# Varying a minibinder against MobA

The minibinder covered a largely helical surface of the molybdopterin-guanine dinucleotide biosynthesis protein MobA from Burkholderiales. Leucine, methionine and proline side chains lay there among histidines and glutamines, with loops and the target's C-terminal tail alongside.

Target sequence: MSTAERQAPGRPQAERQSATAPAGAAAIVLAAGRARRYGRDKRLEPVGAMPMFLHAALLLQHVADTLVVLGPEDESQARLLAEHGVDSVHCPQAAQGMGHSLACGVAQRREAAGWFVMPADMPFIRPATLDALARAAAEHELAAPAYQGRRGHPVWFARRYLPQLLALSGDRGARAILEAGEPFLLPVDDPGCVWDVDRPEDLERMLRAAGVQNQ

Starting binder, 70 residues: GLTKKEKRDQRFMKFRKAELKVQMGSLRKTIADTEPGSEENEDLRRMLAKARAMYDALKAGDLDEAVRLQ

Structure prediction before any mutation:
């Protein structure tokens, strides 16, 4: 069967262009959380050829300048990221909750036009989903993908959210902002936007579904 | 020189080519262990064909096409 769909000439270039996030956008990968139920450092679990947190960060470079937020003692993780050209910042209060981690990341990218935010344990998001979210970010101040009605990641916050993001603390993270702001929910056919790795069995299942063996 | 975006795109494409290469290797091994003609075998072969097409697009420098194929 032919896999090529014939495209009529003369349509706008949208079908052949990668999406452009707003100029000056940043991406924040939250990698300072503790994996209490996982039994070992989840961030270092292989996803294909890369540790999970690095895989997630390299994926987000598709749409924006990407910064990884680490805990205060994650020096080896920072060195690994630097070897791959990925910036990081240590958050001294990371153990006090996801809100502190996100605020740390946003402070390090305070001049950005807005932020894509994602936890490091979601490496299975497809690049096409990121392209679609980048397009939505140009037209919406708060946006996230949704799979079968379930809101996923990354979440886009436009610059107007800077004060609220910088003020985050404790363990609620950005949930209050999302509940109050009613994000634009972008329907996607990508379960990876809602797949978080919580247990080793989750990772094994997700790798099998993606056709990747652990290395 | 390259812009910041162009440098990010180059890193992303290098990353995706490496990941697809691993994926294709894994799929070939799994296919070899499944029953020819089974639904599982056919599903895996479709996944492999897609991964191969995406890899070929990235090798040709066509990031937009590789993303569209996913």
């Amino acid at each position: 069967m032919s896999t090529a769909e014939r495209q009529a000439p003369g349509r706008p270039q949208a079908e052949r262009q990668s999406a452009t996030a707003p100029a000056g956008a940043a991406a924040i990968v939250l990698a300072a959380g503790r994996a209490r139920r996982y039994g070992r450092d989840k961030r270092l679990e292989p996803v294909g050829a890369m540790p999970m947190f690095l895989h997630a960060a390299l994926l987000l470079q598709h749409v924006a300048d990407t910064l990884v937020v680490l805990g205060p003692e994650d020096e080896s993780q920072a060195r690994l990221l630097a070897e791959h050209g990925v910036d990081s910042v240590h958050c001294p209060q990371a153990a006090q909750g996801m809100g502190h981690s996100l605020a740390c990341g946003v402070a390090q990218r305070r001049e950005a036009a807005g932020w894509f935010v994602m936890p490091a344990d979601m490496p299975f998001i497809r690049p096409a989903t990121l392209d679609a979210l980048a397009r939505a970010a140009a037209e919406h101040e708060l946006a996230a993908p949704a799979y079968q009605g379930r809101r996923g990641h990354p979440v886009w916050f436009a610059r107007r959210y800077l004060p609220q993001l910088l003020a985050l603390s404790g363990d609620r993270g950005a949930r209050a902002i999302l509940e109050a702001g009613e994000p634009f929910l972008l329907p996607v056919d990508d379960p990876g936007c809602v797949w978080d790795v919580d247990r080793p069995e989750d990772l094994e299942r997700m790798l099998r579904a993606a056709g990747v063996q652990n290395q | 020189g390259l812009t910041k975006k162009e440098k990010r795109d180059q890193r992303f494409m290098k990353f995706r080519k490496a990941e697809l290469k691993v994926q294709m290797g894994s799929l070939r091994k799994t296919i070899a262990d499944t029953e020819p003609g089974s639904e599982e075998n056919e599903d895996l072969r479709r996944m492999l064909a897609k991964a191969r097409a995406m890899y070929d697009a990235l090798k040709a420098g066509d990031l937009d096409e590789a993303v569209r194929l996913q």

The binder's first helix ran from target Gln61, past Leu58, Leu59 and Met50, to the tail around Gln213. Its third helix lay near target His62 and Pro127. All structures were predicted, and effects on binding were computed from them rather than measured. Each round compared a variant with the incumbent, the best design up to that point.

Round 1. A variant with tyrosine in place of Arg8, aspartate in place of Lys29 and alanine in place of Asp62 was compared with the starting design. Its predicted binding was far worse. Arg8 had hydrogen-bonded to the backbone of target Gln61 and rested against target Ala64, while the other two residues had no lasting contact. The variant could not be placed reliably on the target. Losing the arginine was the likeliest cause, though this round did not isolate it.

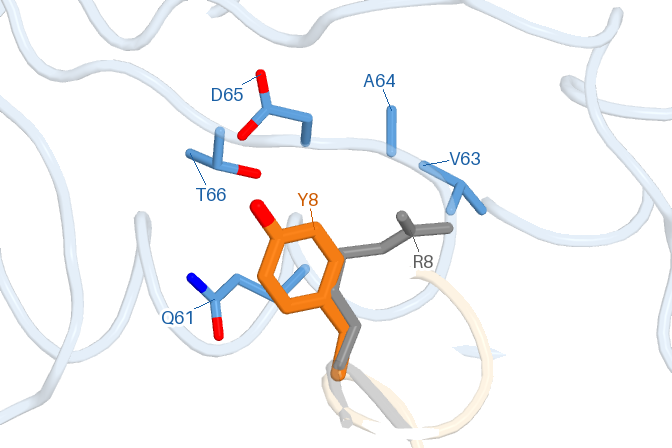
Tyrosine (orange) in place of Arg8 (gray), overlaid on the earlier pose, with target Gln61, Ala64 and Asp65 in blue. Here and below, any dashes link polar atoms that lie close in one sampled model; the text follows the consensus of the predictions, so the two can differ.

Round 2. Histidine in place of Phe12, with threonine in place of Asp64, was a large predicted loss for binding. Phe12 had nestled among target Leu59, His62 and Pro127, whereas Asp64 only grazed target Ser18. No dependable pose emerged, perhaps because a smaller, more polar ring suited that largely nonpolar patch poorly.

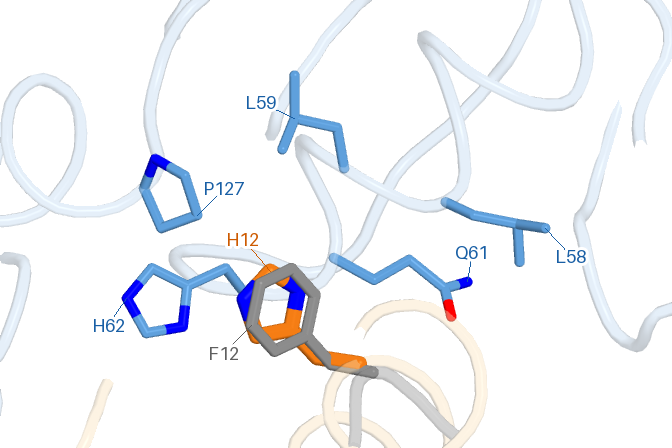
Histidine in place of Phe12, overlaid on the earlier pose near target Leu59, His62 and Pro127.

Round 3. According to the prediction, a variant with methionine in place of Arg16 and alanine in place of Asp64 bound far better than the incumbent. In the first helix, Met16 settled against target Pro127, which the arginine had only brushed. In the third, binder Ala64 met target Gln17, and elsewhere binder Glu19 gained packing against target Ala49. A flexible, nonpolar side chain plausibly suited the proline ring, but the credit belonged to the pair, and both were carried forward.

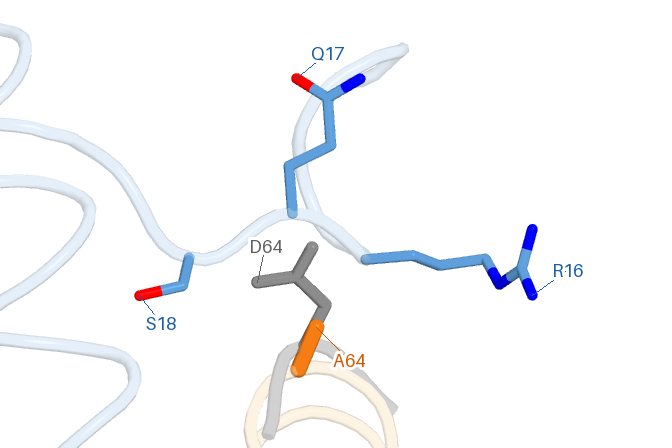
Alanine in place of Asp64, beside target Arg16, Gln17 and Ser18.

Round 4. Proline in place of Leu27, valine in place of Leu63 and alanine in place of Val67 were assessed together, and computed binding was far worse. The shorter third-helix side chains gave up close packing against target His62, Pro127 and Ala128. Binder Gln23 and Ser26 also lost their hydrogen bonds to the backbone of the target's tail. Proline cannot donate a helical hydrogen bond, so it may have distorted that stretch of the first helix.

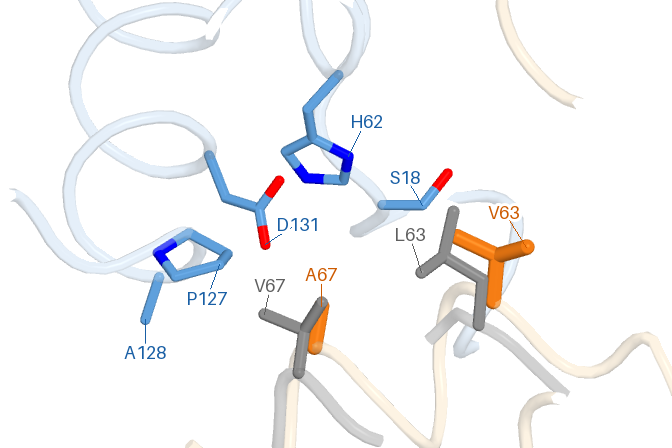
Alanine in place of Val67 and valine in place of Leu63, with target His62, Pro127, Ala128 and Asp131.

Round 5. Alanine in place of Phe15 amounted to a large loss in modelled binding. From the first helix, the phenylalanine had reached target Met50, His55, Leu58 and Leu59, and without it the binder had no convincing placement. A methyl group covers little of such a hydrophobic surface, so this single mutation pointed to the ring as an anchor.

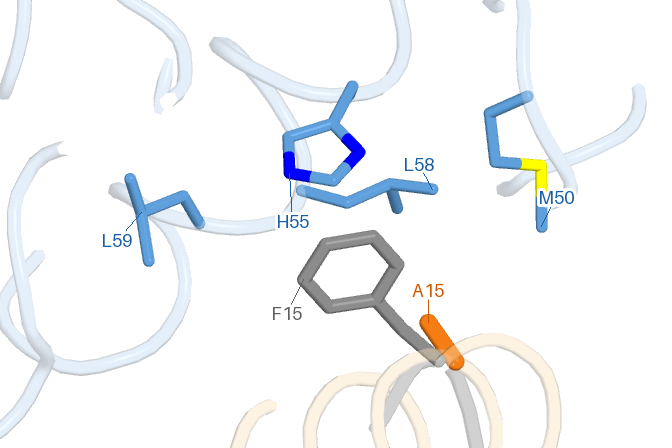
Alanine in place of Phe15, overlaid on the earlier pose near target Met50, His55, Leu58 and Leu59.

Round 6. With glutamine in place of Met47, aspartate in place of Ala64 and phenylalanine in place of Ala66, the variant was predicted to bind about as well as the incumbent. The pose shifted: Asp64 hydrogen-bonded to target Ser18 and Phe66 reached target Pro127. Meanwhile, position 47 in the second helix lost its light touch on the target's tail, and binder Gln23 and Ser26 lost their hydrogen bonds there. Gains and losses seemed to cancel, and the incumbent stayed.

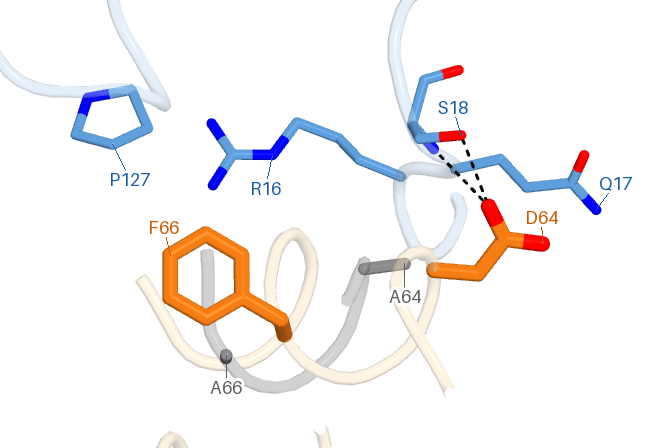
Aspartate in place of Ala64 and phenylalanine in place of Ala66, with target Gln17, Ser18 and Pro127.

Round 7. Isoleucine in place of Arg8 was weighed against the incumbent, and its expected binding was far worse. Isoleucine only skimmed target Gln61 and Asp65, and its side chain could not replace the hydrogen bond to the Gln61 backbone. A new hydrogen bond between binder Glu19 and target His55 did not compensate. The position appeared to need arginine's reach and hydrogen-bond donors, consistent with round 1.

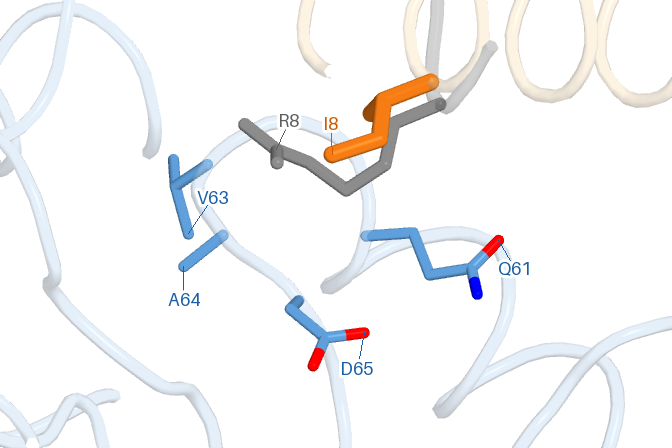
Isoleucine in place of Arg8, near target Gln61, Ala64 and Asp65.

Round 8. Serine in place of Arg11 was a loss for predicted binding. The arginine had extended from the first helix to hydrogen-bond with target Gln61 and lie against target Gly85. Serine kept neither contact, presumably because its hydroxyl sat too close to the helix to span the gap.

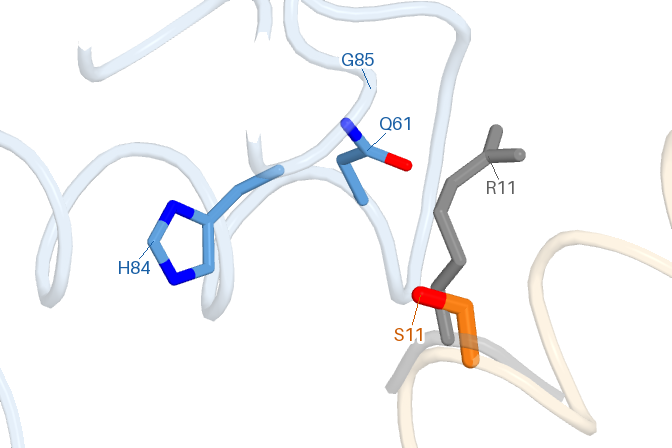
Serine in place of Arg11, with target Gln61, His84 and Gly85.

Round 9. By the prediction, a variant with leucine in place of Arg8, glutamate in place of Met16 and isoleucine in place of Gln23 bound far worse than the incumbent. No trustworthy pose was found. Arg8 and Gln23 had hydrogen-bonded to the backbone of target Gln61 and Ala210 respectively, which hydrocarbon side chains cannot do, and glutamate put a charge where Met16 had met target Pro127. Any of these changes could have contributed.

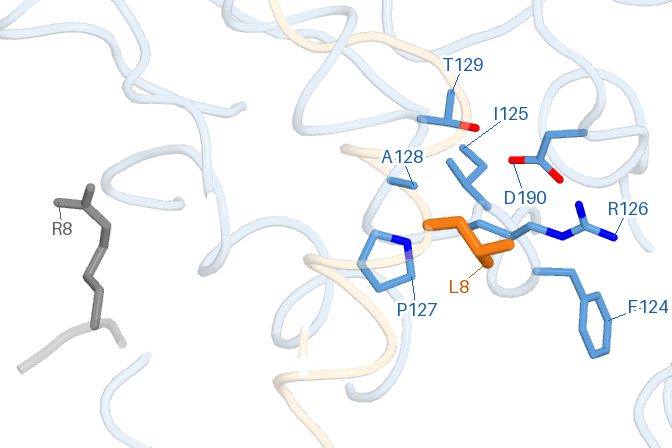
Leucine in place of Arg8, overlaid on the earlier pose, with target Phe124 through Thr129 and Asp190.

Round 10. Alanine in place of Arg11, serine in place of Met47 and lysine in place of Arg68 were evaluated together. Modelled binding was far worse. Ala11 lost target Gln61 and Gly85, Ser47 no longer touched the target's tail, and binder Gln23 and Ser26 lost their hydrogen bonds to it. Lys68 no longer sat near the like charge of target Arg16, but any relief was outweighed. As in round 6, loosening at the tail accompanied replacement of Met47, hinting at a supporting role for the methionine.

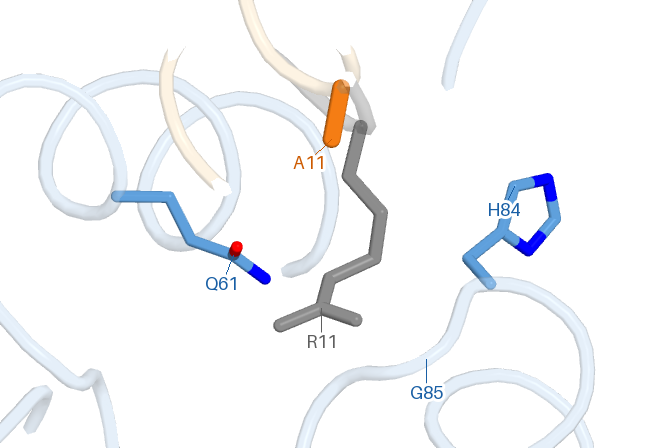
Alanine in place of Arg11, near target Gln61, His84 and Gly85.

Round 11. Histidine in place of Asp9, tyrosine in place of Thr30 and serine in place of Gln70 added up to a predicted gain for binding. Thr30, in the first helix, had hydrogen-bonded to target Gln213. The larger tyrosine spread over target Arg208 and Gly211 through Gln213, bonding to the Val212 backbone, while binder Glu40 formed a salt bridge with target Arg208. At the binder's end, Ser70 stayed against target Pro127 and added a hydrogen bond to the backbone of target Ala128. His9 made no lasting contact, so the other two were the likelier contributors, but all three were carried forward.

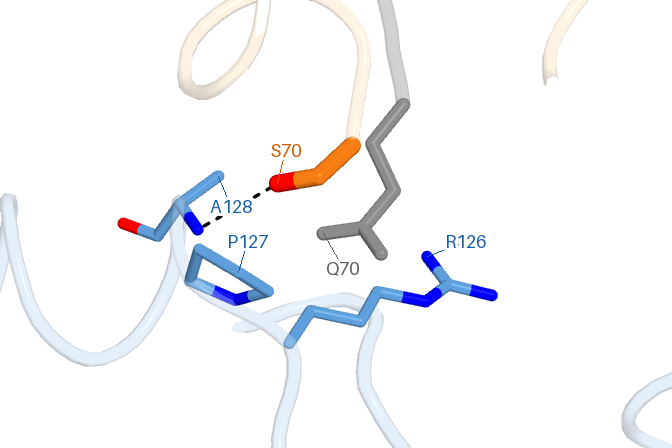
Serine in place of Gln70, beside target Arg126, Pro127 and Ala128.

Round 12. The variant with serine in place of Arg11 and valine in place of Phe15 was computed to bind far worse than the incumbent. It took a different pose, with Ser11 out of contact and Val15 only grazing target Met50. Shortening either residue alone had already hurt, and valine's hydrophobicity apparently could not make up for the missing ring.

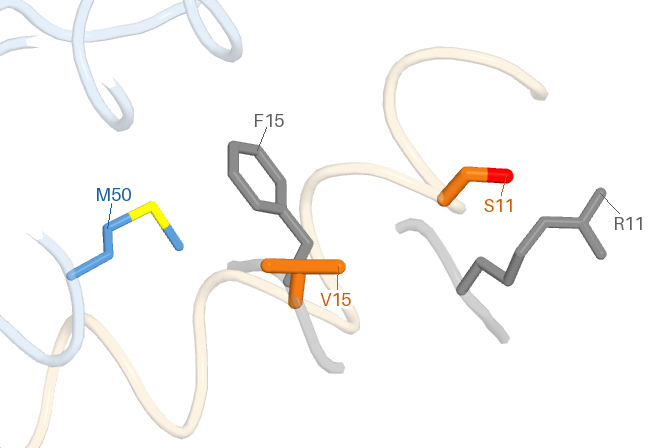
Valine in place of Phe15 and serine in place of Arg11, with target Met50 and the old binder overlaid on the new pose.

Round 13. Aspartate in place of Tyr30 was compared with the incumbent, and its predicted binding was better. The ring's broad packing disappeared, as did the salt bridge from binder Glu40 to target Arg208. In exchange, Asp30 hydrogen-bonded to target Gln213 and Asn214, and binder Ser26 gained bonds to the backbone of target Gly211 and Asn214. The amide-rich tail seemed to prefer a compact hydrogen-bond acceptor to aromatic bulk. Asp30 was kept.

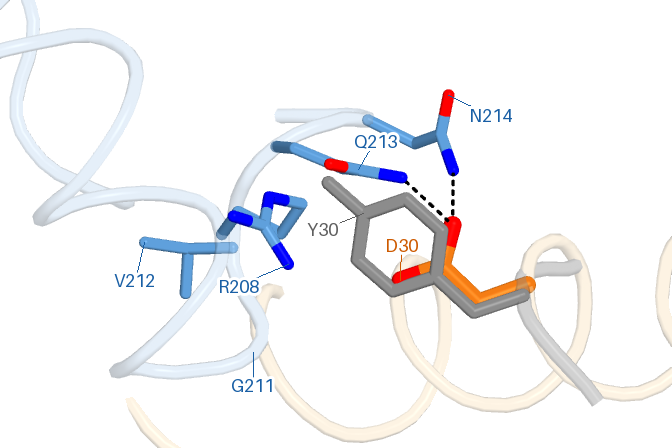
Aspartate in place of Tyr30, with target Arg208 and Gly211 through Asn214.

Round 14. Serine in place of Phe12, with glutamate in place of Gln23, meant a large loss in expected binding. The variant's position on the target was uncertain. Serine removed the ring that had lain among target Leu59, His62 and Pro127, echoing round 2, and glutamate lacked the amide donor that had probably bonded to the backbone of target Ala210. The two effects could not be separated.

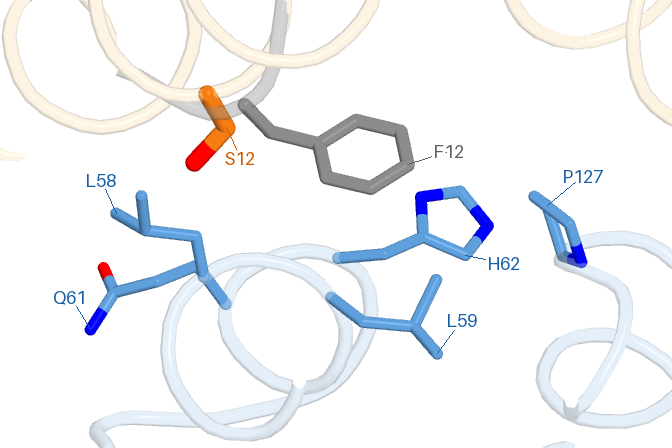
Serine in place of Phe12, overlaid on the earlier pose near target Leu59, His62 and Pro127.

Round 15. According to the prediction, a variant with glutamine in place of each of Asp30, Met47 and Ser70 bound worse than the incumbent. Gln30 kept a hydrogen bond to target Gln213 but not Asn214, and Gln47 lost touch with the tail. Gln70 only brushed target Arg126 and Pro127, without the hydrogen bonds Ser70 had made to target Arg126 and Ala128. Binder Gln23 again lost its bond to target Ala210. Thinner hydrogen bonding at both sites probably explained the decline.

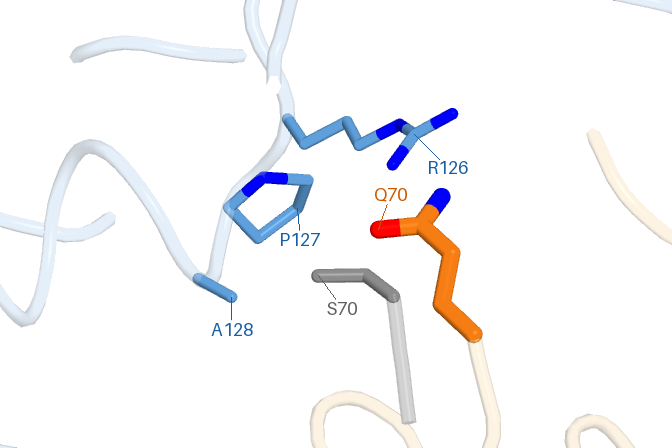
Glutamine in place of Ser70, beside target Arg126, Pro127 and Ala128.

The best design overall was the round 13 variant, which differed from the start by His9, Met16, Asp30, Ala64 and Ser70. It was predicted to bind far better than the starting design, with a confidently modelled interface.

Final binder: GLTKKEKRHQRFMKFMKAELKVQMGSLRKDIADTEPGSEENEDLRRMLAKARAMYDALKAGDLAEAVRLS

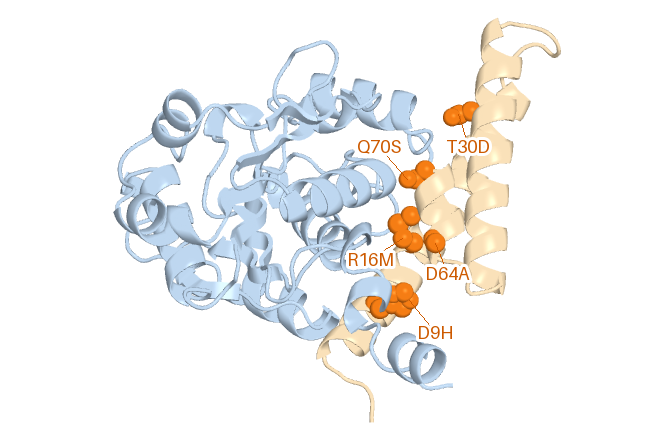
The final complex, with the target pale blue, the binder pale orange and the side chains that differ from the start as orange spheres.

Against this target, the predictions favored a first helix with a hydrophobic center and polar flanks. Binder Phe15 covered target Met50, His55, Leu58 and Leu59, while binder Phe12 and Met16 extended that packing to target Pro127. The case for a large ring was direct at position 15 and rested on combined mutations at position 12. On one flank, binder Arg8 and Arg11 supplied long hydrogen-bond donors for target Gln61. On the other, binder Glu19 bonded to target Ala49 and His55, and binder Gln23, Ser26 and Asp30 held the target's tail, with aspartate preferred to tyrosine at position 30.

On less direct evidence, the predictions also favored keeping binder Met47, nonpolar bulk at positions 63 and 67, and a small polar residue at position 70. They argued against shrinking either phenylalanine, trading the arginines for short or nonpolar side chains, removing the donor at position 23, or putting proline in the first helix.